Interviewer: How does a nanobody hold a surface where greasy side chains such as L, V and I lie among charged ones? That is the problem posed by this site on a stress-response A/B barrel domain-containing protein from Umbelopsis.

The target sequence is: MTVVHVVLVKFKAEVGEAMKQELCNKVVSLKDVIPGIIKASAGKNFSDRSKGFEWGWVFEHTSKKDLDDYAVHPAHQEFVKLLGNYRTDILAFDYEI

The starting nanobody is: QVQLQESGGGLVQAGGSLRLSCAASGGTFPLYAMAWFRQAPGKAREFAAGINLRDGSTDYEDSVKGRFTISRDNAKNTMYLQMNSLKPEDTAVYYCAASDMEGVSDLRSPREYLYWGKGTQVTVSS

Predicted starting complex, target first:
């Protein structure tokens, strides 16, 4: 079953919009190097009902196994390290379709 | 950002014991879960043992249950894996994993963990 992996983030107050956009471009680019990603998108929140979460991304993976493989992939691990320098909070929400 | 450093791997005879350590440092958030995963050559990385750091509950892969014991020292931010009665099929690179995300309910799945160590080799000779 296809897996939808939703991630929301809050950023440190000093982080500018250009850096936030760059981080979103980087995470979406993982589709080009990590197997089993059907599609990926990222964007800035425009709603007020988001508990302060500012940006997010949505990935579709071919299976739960592919999501697990994504989690351990070196390219993803490097992105998580980079993101950690800029984020204050992160939330993940996963479901099957 | 959280950094994980494994130690304690090595070569041991079948029936022997090893104790792995994973020291966590560098994070600004509490860790909620930690686990050991292992990967033999040509195989997928698989769960071995995990611990929920909020309530202390543990989980073990069936083939290691009764032989491996996961524990923690919260004062040192260190997790341990005591491995007894080792078998050749336990030979693998052992990876420490950790999550600073709330609500971890499934200790077995790699997707629950954001941070991964570089691994420590365990080799069990017959």
């Amino acid at each position: 079953m296809t897996v939808v992996h939703v991630v929301l983030v809050k950023f440190k107050a000093e982080v500018g919009e250009a850096m936030k956009q760059e981080l979103c471009n980087k995470v979406v680019s993982l589709k080009d190097v990590i197997p089993g990603i059907i599609k990926a998108s990222a964007g800035k929140n425009f709603s007020d009902r988001s508990k302060g979460f500012e940006w997010g991304w949505v990935f579709e993976h071919t299976s739960k196994k592919d999501l697990d493989d994504y989690a351990v992939h070196p390219a993803h691990q490097e992105f998580v390290k980079l993101l950690g320098n800029y984020r204050t909070d992160i939330l993940a929400f996963d479901y099957e379709i | 950002q959280v950094q994980l450093q494994e130690s304690g791997g090595g070569l041991v005879q079948a029936g022997g014991s090893l104790r792995l350590s994973c020291a966590a440092s560098g994070g600004t958030f509490p860790l909620y879960a930690m686990a050991w995963f292992r990967q033999a050559p040509g195989k997928a990385r698989e769960f071995a043992a995990g611990i929920n750091l909020r309530d202390g509950s543990t989980d073990y892969e069936d083939s290691v249950k009764g032989r491996f014991t996961i524990s923690r020292d919260n004062a040192k931010n260190t997790m341990y894996l005591q491995m007894n009665s080792l078998k050749p099929e336990d030979t693998a690179v052992y990876y420490c994993a950790a999550s600073d995300m709330e609500g971890v309910s499934d200790l077995r799945s790699p997707r629950e963990y954001l941070y991964w160590g570089k691994g420590t080799q365990v080799t069990v000779s017959s």

Designer: It has to cover the nonpolar patches while giving nearby charges suitable partners. Every structure and outcome here is computed, not measured. Numbering runs sequentially along each chain, with no antibody scheme.

The binder starts out working mostly through CDR3. Its D100 and R111 form salt bridges with target R87 and D68, its L114 and Y115 rest on target V80, and its M101 lies along a target strand. Each round is compared with the reference, the best design so far.

Interviewer: Is the R111Y variant, in CDR3, worth pursuing for binding?

Designer: No, it is predicted to bind far worse. The arginine lies against L67 on a target helix and holds D68 through both a salt bridge and a backbone hydrogen bond. Tyrosine has no positive charge to offer, which may be why no reliable pose emerges.

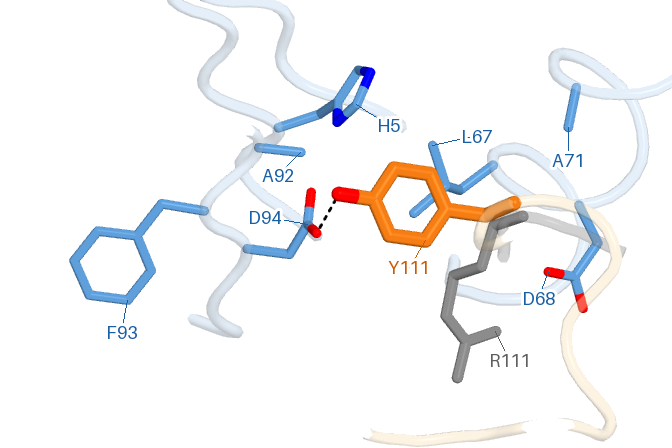
R111Y near target L67 and D68, with the old side chain gray, the new one orange and target residues blue. Only one of the repeated predictions is pictured each time, with dashes for its possible hydrogen bonds; the description keeps to bonds found in a majority of the models.

Interviewer: Suppose D100Y is introduced, also in CDR3. What happens?

Designer: Binding would probably weaken greatly. The aspartate pairs with R87 on a target loop, and a bulky neutral ring cannot replace that charge pairing. The variant has no dependable placement.

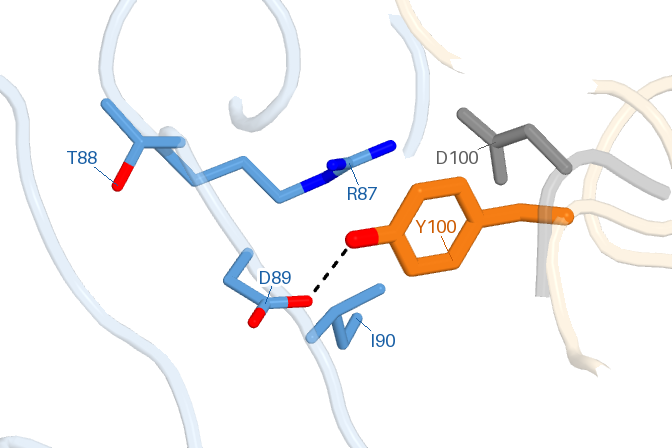
D100Y near target R87, T88, D89 and I90.

Interviewer: L114F in CDR3: good idea or bad idea?

Designer: Bad idea; predicted binding drops. Leucine rests on target V80, while phenylalanine touches V80 and reaches I90 as well. The contacts don't explain the loss, but they show that touching more surface need not help.

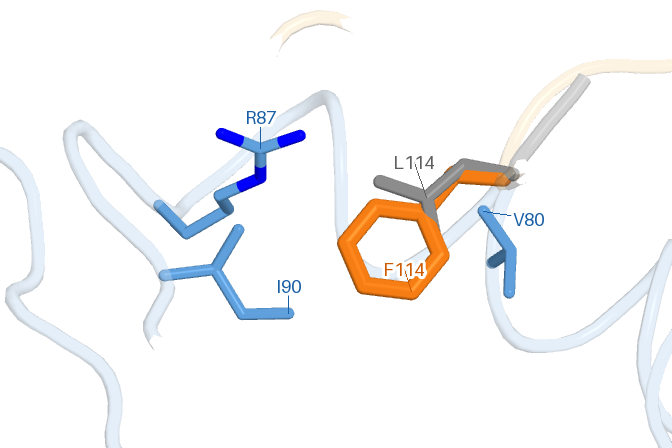
L114F beside target V80, R87 and I90.

Interviewer: How does L31P, in CDR1, compare with the reference?

Designer: It probably outperforms it, and becomes the new reference. Neither residue makes steady contact with the target, and binder F29 and M101 actually lose contact with target T88 and A92, respectively. Proline restricts the backbone, so it might steady the loop, but that is an inference.

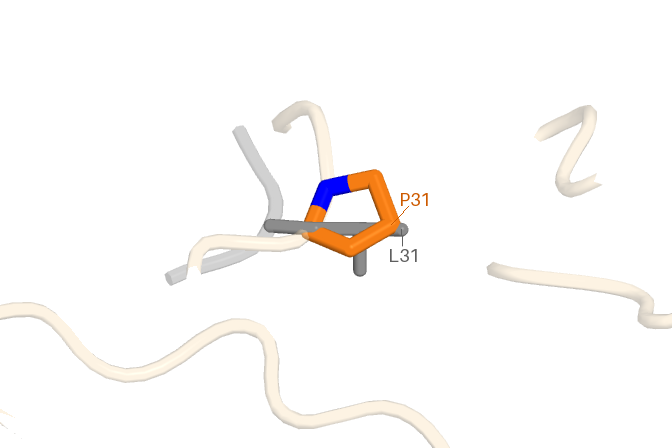
L31P, with no target residue close enough to draw.

Interviewer: Is R111Y with L114M and Y115P worth pursuing?

Designer: No, predicted binding is far worse, with no trustworthy pose. The reference's salt bridge to target D68 cannot survive, nor can Y115's hydrogen bond to target R87. L114 only grazes the target in this reference. With all three changed together, I can't divide the blame.

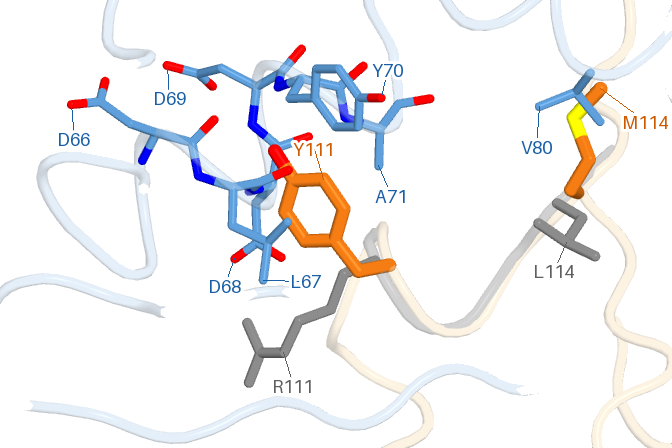
R111Y and L114M overlaid on the earlier pose, near target L67, D68 and V80.

Interviewer: Suppose we introduce Y113F in CDR3?

Designer: Binding would likely improve, so it joins L31P in the reference. The substitution removes a hydroxyl and keeps the ring. Neither version has a lasting target contact, so the interface offers no direct explanation.

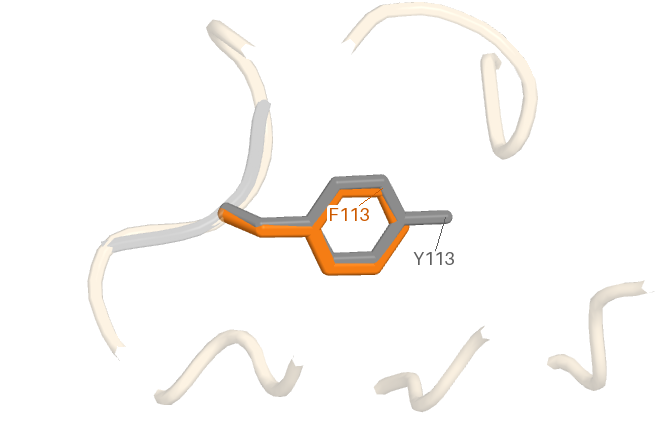
Y113F, with no target residue near enough to show.

Interviewer: P110F, R111F and Y115R together: good idea or bad?

Designer: Bad; expected binding falls sharply, and the placement is uncertain. In the reference, P110 sits against target D68, R111 pairs with that same residue, and Y115 bridges target V80 and R87. R111 also lies near the like-charged target K64, but any relief from removing that repulsion does not rescue this combination.

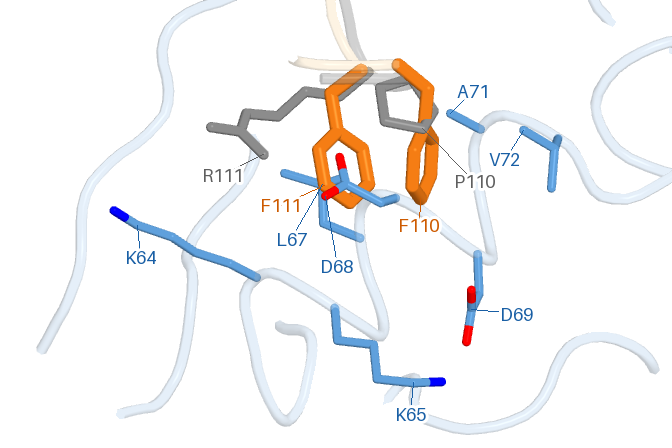
R111F and P110F overlaid on the earlier pose, near target K64, D68 and V72.

Interviewer: Evaluate R111Y alone against the current reference.

Designer: It probably underperforms by a wide margin, again without a reliable pose. The substitutions carried forward apparently do not make the arginine's hold on target L67 and D68 dispensable.

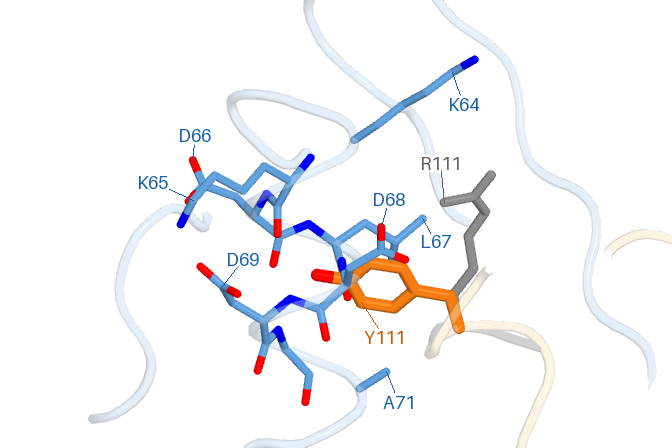
R111Y overlaid on the earlier pose, near target K64, L67 and D68.

Interviewer: Is S109P with L114D and Y115A, all in CDR3, worth pursuing?

Designer: No, it is predicted to bind far worse. Position 109 just brushes target D68 either way. D114 gains a salt bridge to target R87 but gives up V80, A115 loses the tyrosine's contacts, and binder R111 loses its backbone hydrogen bond to D68. A new charge pair seems a poor trade for all that.

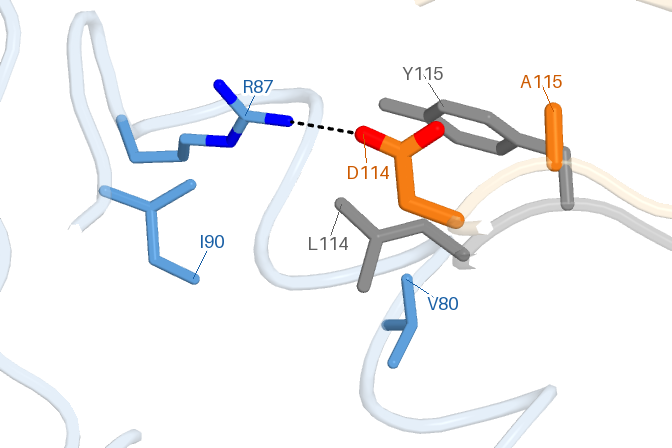
L114D and Y115A near target V80, R87 and I90.

Interviewer: Suppose Y32K in CDR1 comes with S109P and E112S in CDR3?

Designer: Binding would likely improve, and all three enter the reference. Positions 32 and 112 have no steady target contact before or after, and 109 still only skims target D68. Elsewhere, binder M101 gains contact with target L91 and A92, and binder Y115 with target K81. The loop may sit better, though no single substitution can take the credit.

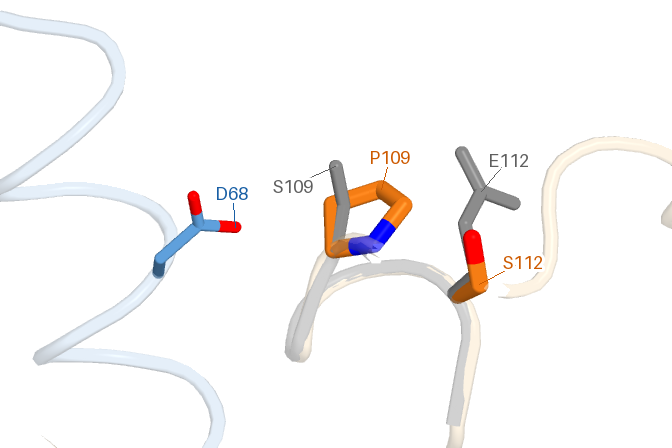
S109P and E112S, with target D68.

Interviewer: R111Q: good idea or bad?

Designer: Bad; predicted affinity drops. Glutamine keeps the contact with target L67 but loses both the salt bridge and the backbone hydrogen bond to D68. Binder P110 also loses touch with target V72. Being long and polar appears insufficient without the charge.

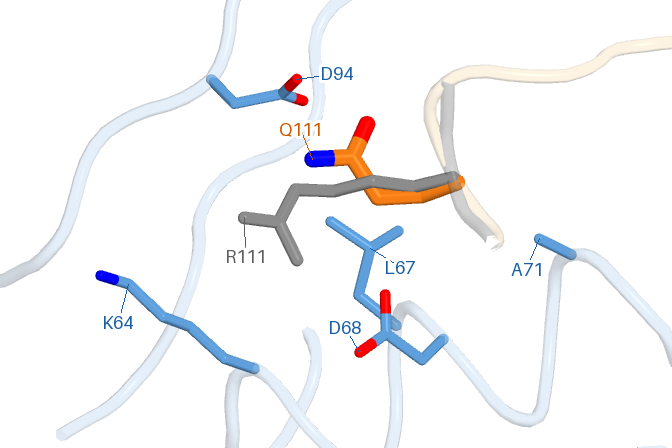
R111Q near target K64, L67 and D68.

Interviewer: And how does R111D compare with the reference?

Designer: It probably falls far below it. The pose shifts, D111 finds no steady partner, and binder P110 and Y115 lose contact with target V72 and K81, respectively. Repulsion between the new aspartate and target D68 is a plausible cause.

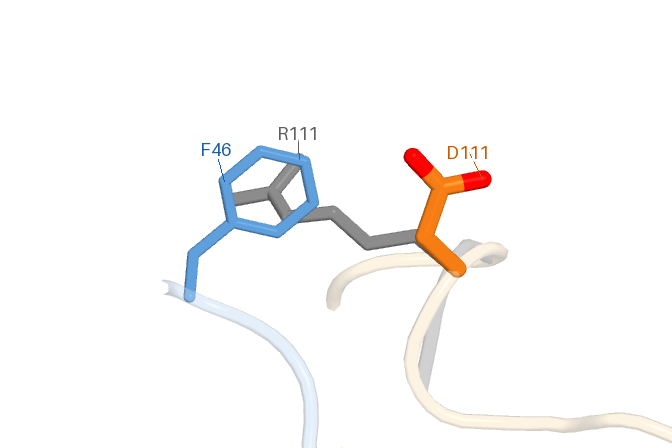
R111D with the old binder laid onto the new pose, showing target F46.

Interviewer: Is M101L with R111L and Y115R worth pursuing?

Designer: No, computed binding is far worse. Where methionine spans target I90, L91 and A92, leucine reaches only I90. L111 touches target H5 and L67 but lets go of D68. R115 leaves target V80 and R87 and hydrogen-bonds to Q77, as do binder L114 and W116 through backbone bonds. L114 loses V80 too, and P110 loses V72. The new bonds apparently cannot repay these losses.

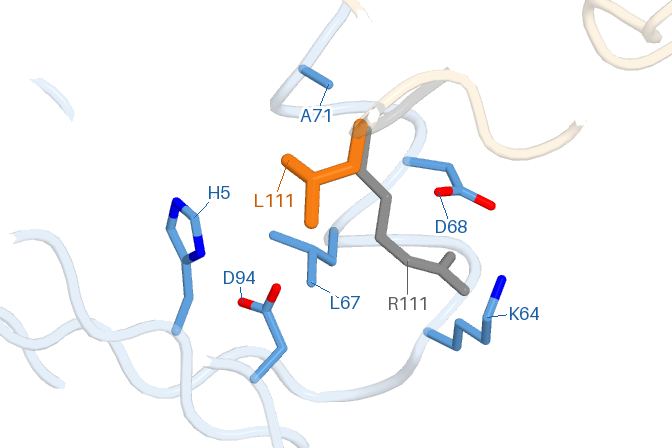
R111L near target H5, L67 and D68.

Interviewer: Suppose D100N, L114F and Y115F go in together?

Designer: Binding would probably weaken greatly. N100 loses the salt bridge to target R87, and F115 hardly reaches that residue. F114 spreads over target V80, R87 and I90, while binder M101 slips off I90 and A92. Target R87 loses both polar partners, which may matter more than the added packing.

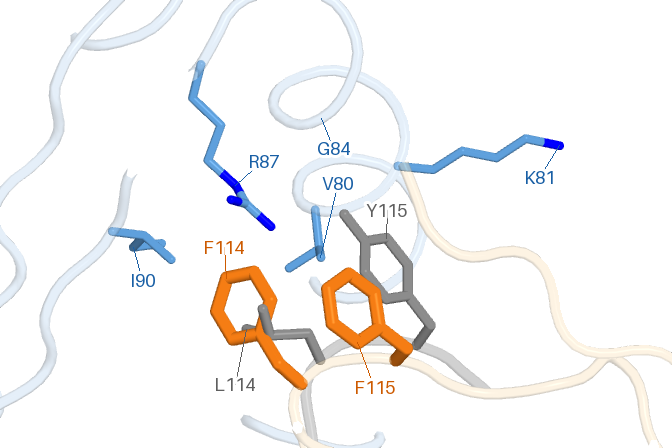
L114F and Y115F near target V80, R87 and I90.

Interviewer: D100Y alone on this reference: good idea or bad?

Designer: Bad; modelled binding drops steeply. This time there is a pose to read, and Y100 has no steady target contact. Binder M101 loses target A92 and binder Y115 loses target K81, while a new hydrogen bond joins binder Q1 to target N85. The missing salt bridge to R87 is the likeliest explanation.

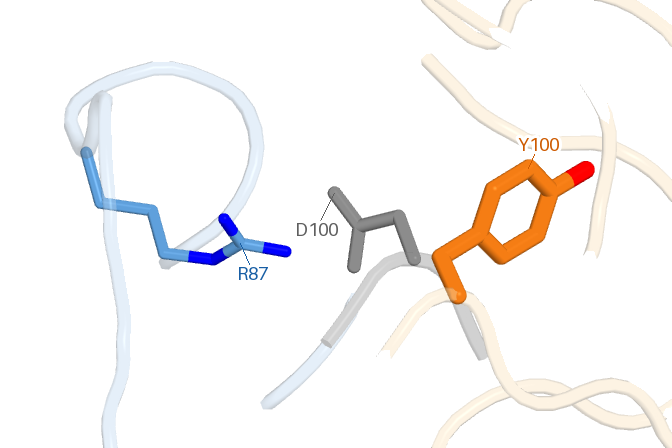
D100Y beside target R87.

Interviewer: Evaluate P109I with L114V and Y115N.

Designer: It probably underperforms the reference badly, and no convincing pose appears. P109 only brushes the target, but L114 and Y115 cover target V80, with the tyrosine also reaching K81 and R87. Smaller side chains may leave that patch exposed, though the effects can't be separated.

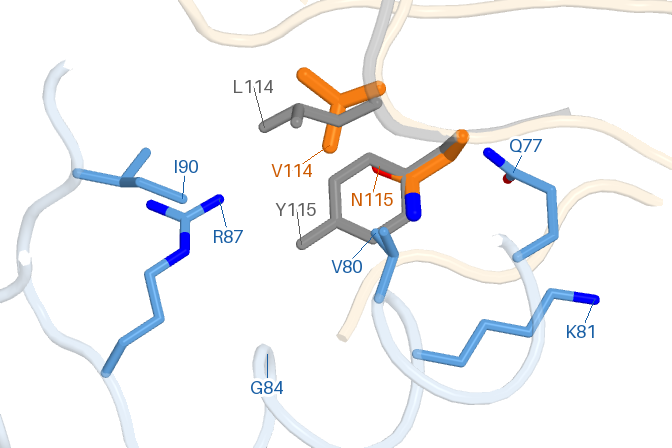
Y115N and L114V near target V80, K81 and R87.

Interviewer: Is Y115F by itself worth pursuing?

Designer: No, it is predicted to bind worse. The ring stays on target V80, but the hydrogen bond to R87 and the contact with K81 both go. Since only the hydroxyl differs, it seems to help position the ring as well as supply a bond.

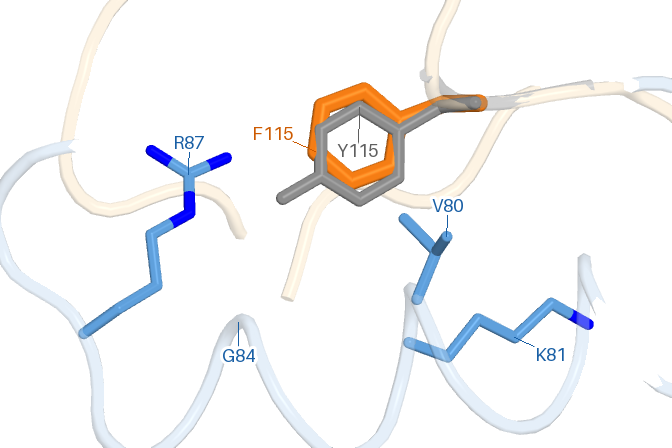
Y115F near target V80, K81 and R87.

Interviewer: Which design comes out best overall?

Designer: The one carrying L31P, Y32K, S109P, E112S and Y113F. Its predicted binding is far better than the start's, and its interface is modelled with confidence.

Its sequence is: QVQLQESGGGLVQAGGSLRLSCAASGGTFPPKAMAWFRQAPGKAREFAAGINLRDGSTDYEDSVKGRFTISRDNAKNTMYLQMNSLKPEDTAVYYCAASDMEGVSDLRPPRSFLYWGKGTQVTVSS

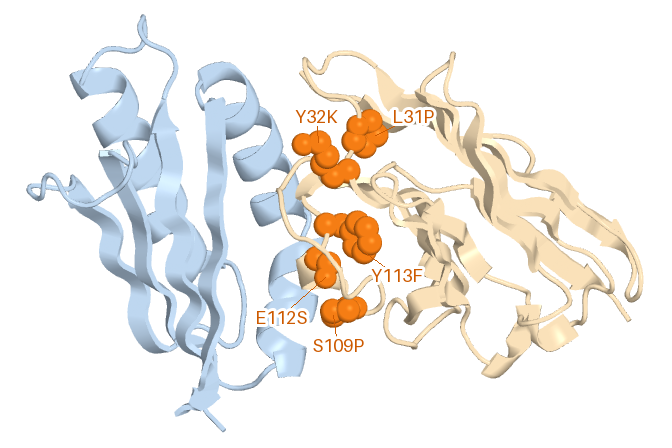
The final complex, with the target pale blue, the binder pale orange and the changed side chains as orange spheres.

Interviewer: So what does this target want from a binder?

Designer: The predictions favor two opposite charges: binder R111 for target D68, and binder D100 for target R87. Between them they favor leucine at 114 on target V80, and tyrosine at 115, with its ring on V80 and K81 and its hydroxyl available to R87.

Binder M101 covers the target strand from I90 to A92, P110 meets target D68 and V72, and framework R45 and W116 also rest on V72, though none of these is tested alone.

The predictions argue against neutralizing either charge, reversing the one at 111, removing the hydroxyl at 115, or putting phenylalanine at 114. The predicted gains come from CDR positions that make little or no target contact, with the main contact residues left intact.